# Fitting a nanobody to a HEAT repeat surface

A surface that mixes oily side chains with charged ones poses two chemical problems. A binder has to cover the nonpolar part closely, and it has to offer partners to any polar groups it takes away from water. Here the target is a HEAT repeat domain-containing protein from Cyanophyceae, and the site combines a largely nonpolar helical face with an acidic loop.

Target sequence, possibly one domain of the protein: QALLPLLQDEDSSVRHYAAQALGKLGNGSEPVVQALLPLLQDEDSLVRYSAAEALGNLGNDSEPVVQIHWCVILLQRR

Starting nanobody (VHH): DVQLQASGGGSVQAGGSLRLSCVASQNIEDLIINGWYRQVPGSQRERVALIFLGNLDYAGSVEGRFTISRDNAKNSIYLQMNNLKPEDSAVYYCRAFYSGSYWGQGTQVTVSS

Here is the predicted structure of the unmutated complex.
């Protein structure tokens, strides 16, 4: 819960670690997914990578259709 | 509600060492973020060292020379700065985050050639 505000932190390293932690926690609820989605277009490449990895991990614990959807998003966001 | 007081800055010759301290005004033991940032006039504040839930992150320019640490019993965050260089001159700020972001007052570090 406290990690969600950190996804908008001014320090890109904080955004990176927060996204990484959220992916590891495995809570794929809508608020978490919605907070991670904008980070796929973050100015920092490591943040973009961590957000994509987190969404992928959360999708792996979800429906197969959601998992495929995240993979398409990642390929298009390069 | 938490106030951070940074100290330990000063003037030192290149190659020297300084230790910055940051003391929280209240007992906050489980911080998500502990960090040191620095700012040169006219530039954005930059990360120097960060502890994020136990993960350590250093700016490339200070790696191997600076060490961040925390003493929970004293509610204190430290930055040991060794082999200082003139480009390390800046105002240094400490940071803590638990349920909100808290920043200390700056402490000036000046490194002369």
């Amino acid at each position: 819960q406290a990690l969600l505000p950190l996804l908008q932190d001014e320090d890109s390293s904080v955004r990176h670690y927060a996204a990484q932690a959220l992916g590891k926690l495995g809570n794929g609820s809508e608020p978490v997914v919605q907070a991670l989605l904008p980070l796929l277009q973050d100015e920092d490449s490591l943040v973009r990578y961590s957000a994509a990895e987190a969404l992928g991990n959360l999708g792996n614990d979800s429906e197969p259709v959601v998992q495929i959807h995240w993979c398409v998003i990642l390929l298009q966001r390069r | 509600d938490v106030q951070l007081q940074a100290s330990g800055g000063g003037s030192v010759q290149a190659g020297g060492s300084l230790r910055l301290s940051c003391v929280a005004s209240q007992n906050i033991e489980d911080l998500i973020i502990n960090g040191w940032y620095r700012q040169v006039p006219g530039s954005q504040r930059e990360r120097v060292a960060l502890i994020f839930l136990g993960n350590l992150d250093y700016a490339g320019s200070v790696e191997g020379r600076f060490t961040i640490s925390r003493d929970n019993a004293k509610n204190s965050i430290y930055l040991q700065m060794n082999n200082l260089k003139p480009e390390d001159s800046a105002v240094y700020y400490c940071r803590a985050f638990y349920s909100g972001s808290y920043w200390g007052q700056g402490t000036q570090v000046t490194v002369s050639s």

Numbering is sequential along each chain and follows no antibody scheme. None of these binders has been made or assayed, so all structures and binding outcomes are computed predictions.

In the starting model, the binder's I33, L50, F52 and F97 cover the target's helical face, while its N55 and D57 meet target Y17. The binder's Y37, R47 and R95 address the acidic loop at target D9 and D11. Each candidate carries script-chosen edits to the incumbent, the best design so far. Edited positions always belong to the binder.

## CDR2 and the helical face

Candidate 1 combines F52S and L56Q. F52 lies against target L3, L6, V14, Y17 and A18, while L56 only grazes Y17. Is this variant predicted to be a stronger or weaker binder than the incumbent?

Result: Much weaker, with no reliable bound structure. Serine probably leaves the nonpolar patch uncovered, although the two edits cannot be judged separately.

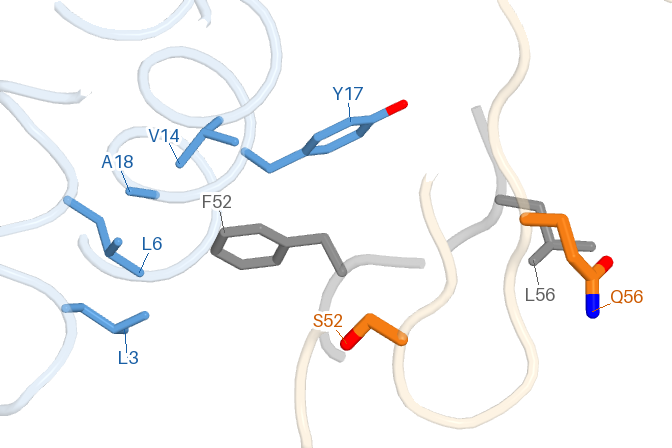
F52S and L56Q laid onto the earlier design's pose near target L3, L6, V14, Y17 and A18, with old side chains gray, new ones orange and target residues blue. In every panel, a dashed line is a polar contact in that particular model; the text goes by what most predictions agree on, which may be fewer bonds.

Candidate 2 pairs F52H, on the same patch, with R95S in CDR3, where the arginine forms a salt bridge to target D9. Is its predicted binding worse than the incumbent's?

Result: Yes, far worse, and its placement is uncertain. Histidine is smaller and more polar than phenylalanine, and serine cannot supply arginine's charge. Either change could be responsible.

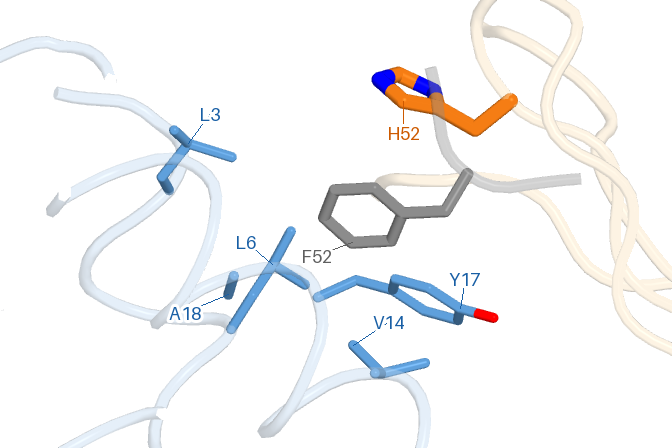
F52H laid onto the earlier design's pose beside target L3, L6, V14, Y17 and A18.

## The loops around target A2, L6 and Y17

Candidate 3 carries I33H and Y98R. I33 in CDR1 rests on target L6 and V14, and Y98 in CDR3 brushes A2. By your best estimate, does the pair strengthen, weaken or preserve binding?

Result: It strengthens binding, by the computed estimate, and both edits enter the incumbent. H33 keeps the same partners, and R98 still only brushes A2. Binder I32 now reaches target L6, and binder L50 reaches S13. A closer fit or added positive charge near an acidic site could help, but neither edit can claim the gain alone.

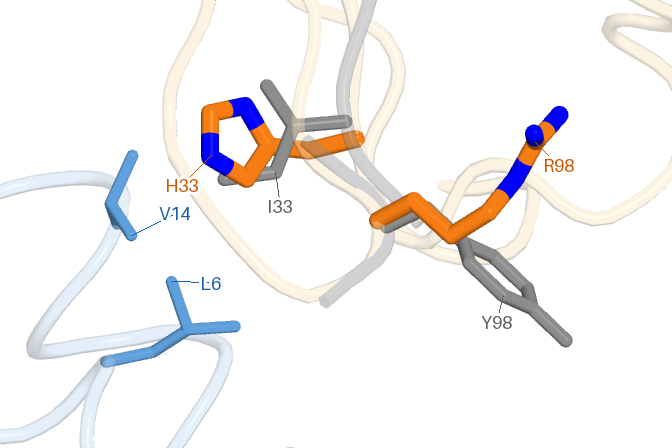
I33H and Y98R, with target L6 and V14.

Candidate 4 makes D57I. In the incumbent, D57 hydrogen-bonds to target S13 and Y17 and also leans on the tyrosine. Is the variant predicted to bind more strongly?

Result: No, it appears to bind far more weakly, and no dependable complex emerges. Isoleucine cannot accept hydrogen bonds, so it probably deprives both target hydroxyls of their partner.

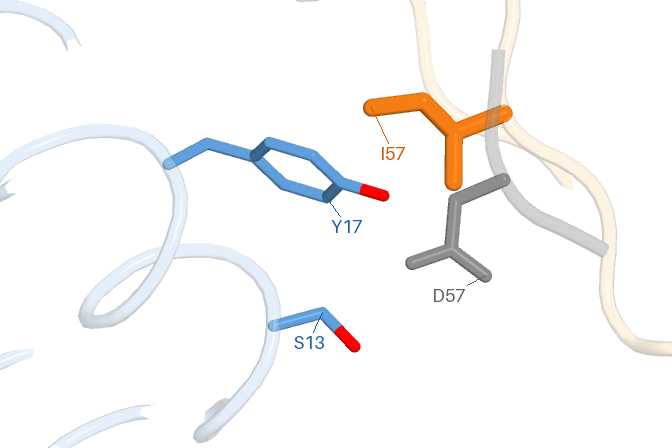
D57I beside target S13 and Y17.

Candidate 5 makes F97Y, adding a hydroxyl to a ring that sits on target L6. Is it modelled as a stronger or weaker binder than the incumbent?

Result: Stronger, and Y97 is carried forward. It keeps L6, presses against target A2 and hydrogen-bonds to the A2 backbone, while binder I32 loses touch with L6. The likely benefit is a new polar anchor that leaves the ring's packing intact.

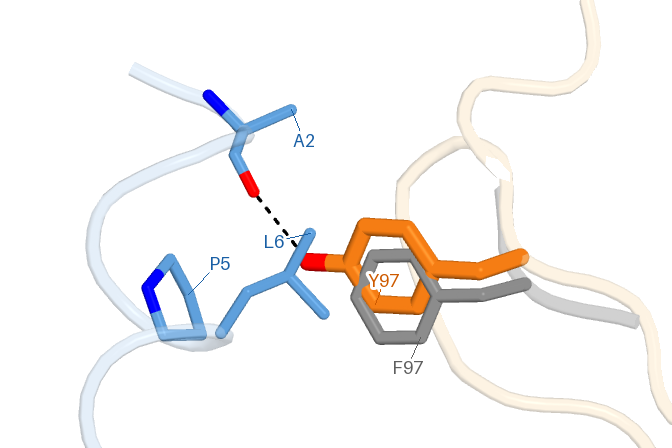
F97Y with target A2, P5 and L6.

Candidate 6 joins I32Q to F52Y. I32 now touches target A2, and F52 still covers the helical patch. Is the variant expected to bind worse than the incumbent?

Result: Yes, much worse, with no trustworthy binding geometry. A hydroxyl at 52 may find neither room nor a partner in these nonpolar surroundings. Making position 32 polar may also contribute.

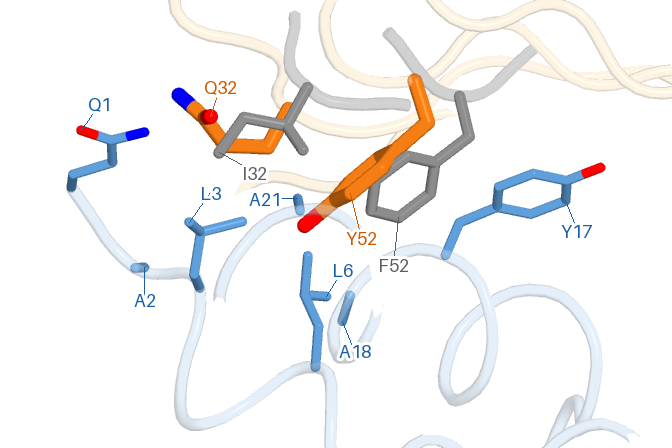
F52Y and I32Q near target A2, L3, L6, Y17 and A18.

Candidate 7 makes L31F at a CDR1 position with no lasting target contact. Would you estimate that it strengthens, weakens or preserves binding?

Result: It preserves binding, by this prediction, and the incumbent keeps L31. The larger ring finds no steady partner on the target either, which probably explains the tie.

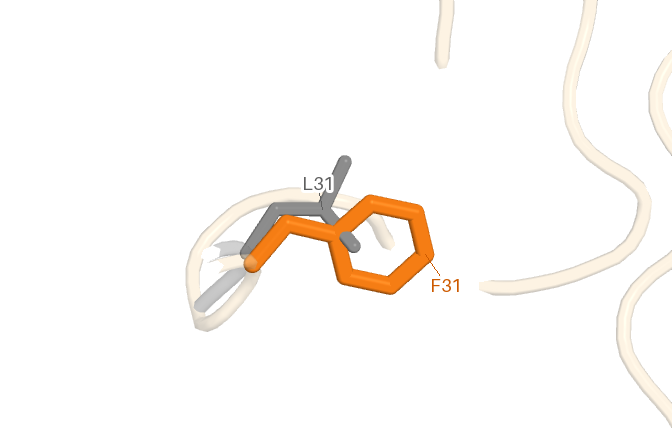
L31F, with no target residue close enough to draw.

Candidate 8 combines N55L and Y97F. N55 rests against target Y17, while Y97 holds A2 and L6. Is it predicted to bind more strongly?

Result: No, it appears to bind much more weakly. L55 still meets Y17, but F97 retains only L6. Binder L50 and D57 both lose target S13, though binder I32 regains L6. Undoing candidate 5 probably explains part of the drop, and leucine may add to it by shifting CDR2.

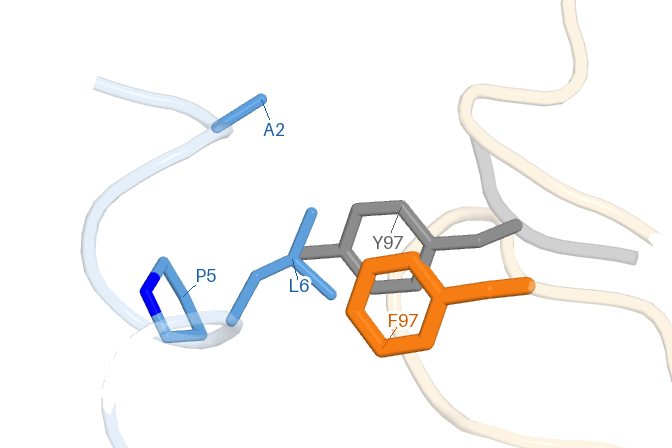
Y97F beside target A2, P5 and L6.

Candidate 9 carries F52I and Y97A, replacing the ring on the helical patch and the ring on target A2 and L6. Does the prediction make it a stronger or weaker binder?

Result: Far weaker, and the model cannot place it with confidence. Both replacements are nonpolar but smaller, so lost surface coverage is a plausible cause, along with the missing hydrogen bond. Their separate costs are unknown.

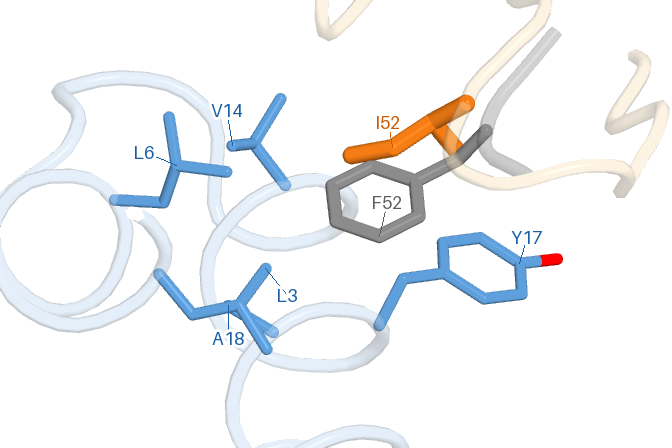
F52I against target L3, L6, V14, Y17 and A18.

Candidate 10 pairs L50I with N55L. L50 spans target S13, V14 and Y17, and N55 also touches Y17. Is predicted binding worse than the incumbent's?

Result: Yes, far worse. I50 keeps only Y17, which L55 scarcely reaches. Binder H33 loses target L6 as binder I32 picks it up. Isoleucine branches closer to the backbone than leucine and may fit poorly here, but N55L also appears in candidate 8 and could share the blame.

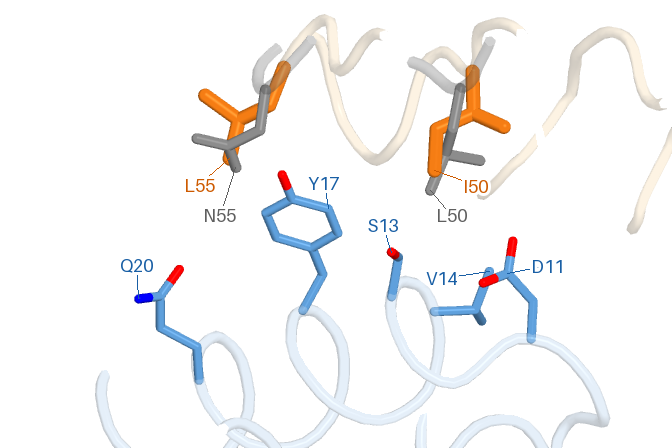
L50I and N55L near target S13, V14 and Y17.

Candidate 11 makes F52L alone, changing the residue that touches target L3, L6, V14, Y17 and A18. What is your estimate: is binding strengthened, weakened or preserved?

Result: Greatly weakened, by this estimate, with no convincing docked arrangement. This edit isolates position 52 and suggests that oiliness is not enough. The patch seems to need phenylalanine's broad, flat, nonpolar ring, which fits all the other substitutions tried there.

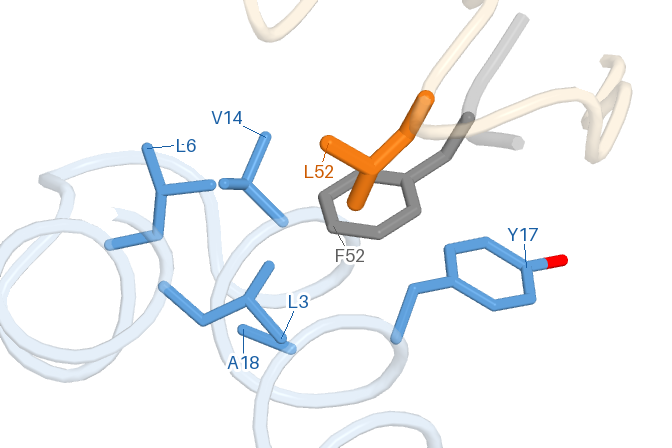
F52L with target L3, L6, V14, Y17 and A18.

## The rim of the helical face and beyond

Candidate 12 makes R98E, reversing the charge of a side chain that only skims target A2. Is it predicted to bind more strongly?

Result: No, it appears to bind more weakly. E98 skims A2 too, so direct contacts do not explain the loss. Longer-range repulsion from the target's D9, E10 and D11 is a possibility.

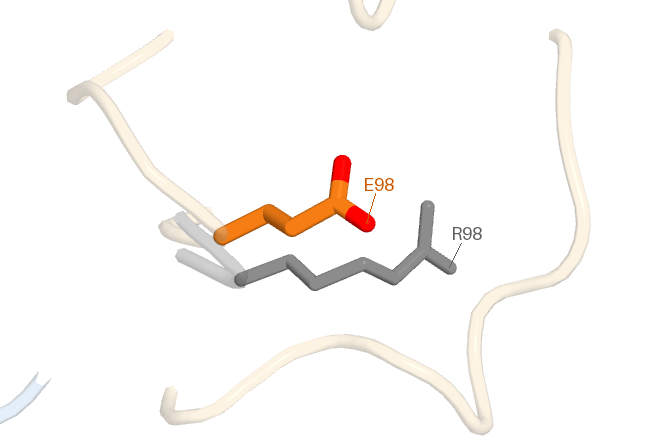
R98E, with no target residue near enough to be shown.

Candidate 13 makes L50K, where leucine lies across target S13, V14 and Y17. Is it computed to be a stronger or weaker binder than the incumbent?

Result: Much weaker, and its bound position is unresolved. Lysine probably brings a charge into a sheltered spot that suits hydrocarbon. Even near an acidic loop, the location of a positive charge seems to matter.

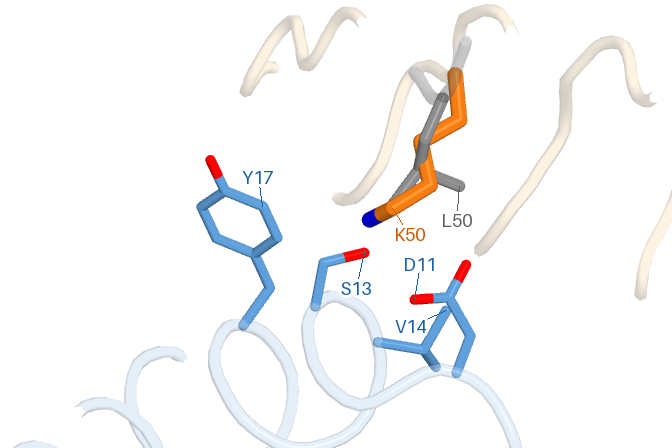
L50K near target D11, S13, V14 and Y17.

Candidate 14 combines H33L and Y97F. H33 contacts target L6 and V14, and Y97 contacts A2 and L6. Is the variant modelled as worse at binding?

Result: Yes, worse. L33 retains only V14, F97 retains only L6, and binder L50 loses all its target partners. The interface appears to loosen, but since Y97F already reverses a gain, leucine's own effect is unclear.

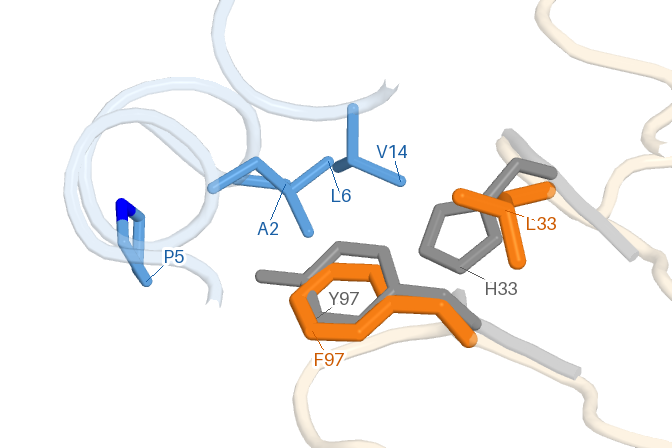
Y97F and H33L with target A2, P5, L6 and V14.

Candidate 15 pairs D57S with Y97F. D57 hydrogen-bonds to target S13 and Y17, and Y97 to the backbone of A2. Do you estimate that the edits strengthen, weaken or preserve binding?

Result: They weaken it, by this estimate. S57 keeps the bond to S13 but loses Y17, and F97 gives up A2. Binder L50 also loses Y17, and binder F52 loses L3. Serine's remaining hydrogen bond may explain why the drop is milder than with D57I, though its cost is entangled with that of Y97F.

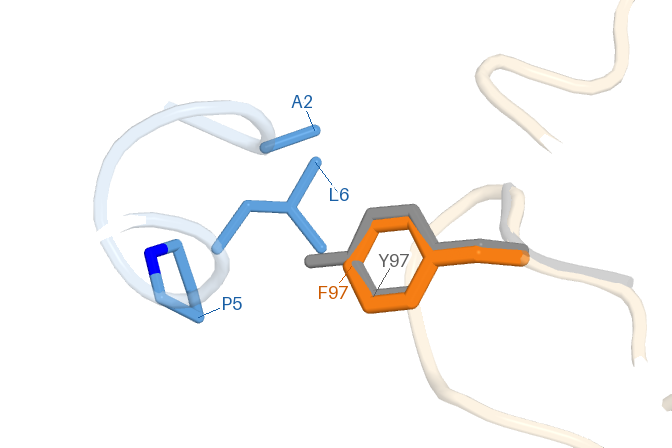
Y97F near target A2, P5 and L6.

Candidate 16 carries G100S and S101T, at CDR3 positions with no persistent target contact. Is it predicted to bind more strongly?

Result: Yes, it appears to, and both edits join the incumbent. Neither new residue holds the target steadily, so contacts offer no explanation. Replacing glycine and adding a branched side chain might stiffen the loop that carries Y97, but this is conjecture, and the edits are not separated.

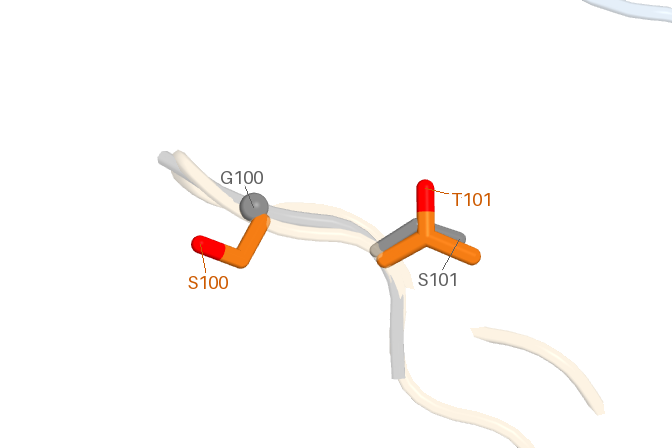
G100S and S101T, with no target residue within drawing distance.

Candidate 17 combines E29D and L31F in CDR1, where neither original residue regularly touches the target. Is it expected to be a stronger or weaker binder?

Result: Neither, as it is predicted to be about on par with the incumbent, which stays. D29 and F31 also remain out of steady contact, consistent with candidate 7.

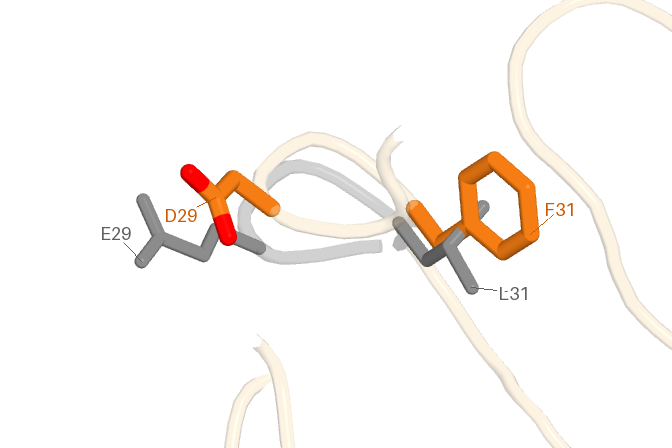
E29D and L31F, with no target residue close enough to appear.

## The whole interface

The best design is candidate 16, which carries I33H, F97Y, Y98R, G100S and S101T. It is predicted to bind far better than the starting nanobody, and its interface is modelled with confidence.

Final sequence: DVQLQASGGGSVQAGGSLRLSCVASQNIEDLIHNGWYRQVPGSQRERVALIFLGNLDYAGSVEGRFTISRDNAKNSIYLQMNNLKPEDSAVYYCRAYRSSTYWGQGTQVTVSS

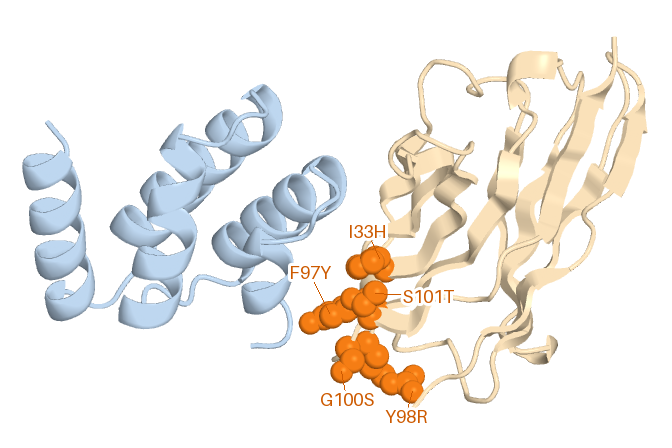
The final complex, with the target pale blue, the binder pale orange and side chains that differ from the start as orange spheres.

On the helical face, the predictions favor phenylalanine at binder position 52, covering target L3, L6, V14, Y17 and A18, with leucine at 50 beside it. At the edges they favor hydrogen bonding: aspartate at 57 for target S13 and Y17, and tyrosine at 97 for the A2 backbone. Binder I32, H33 and N55 complete the packing, although none is varied alone.

At the acidic loop, the final model keeps binder Y37 and R47 on target D11 and binder R95 on D9, contacts whose individual worth is untested. Arginine is favored over glutamate at 98, and S100 with T101 is favored as a pair, while the edits tried at 29 and 31 make little difference.

The predictions argue against shrinking the ring at 52 or making it polar, putting lysine at 50, placing a nonpolar residue at 57 or removing the hydroxyl at 97. Leucine at 55 is also suspect, though it appears only alongside other edits.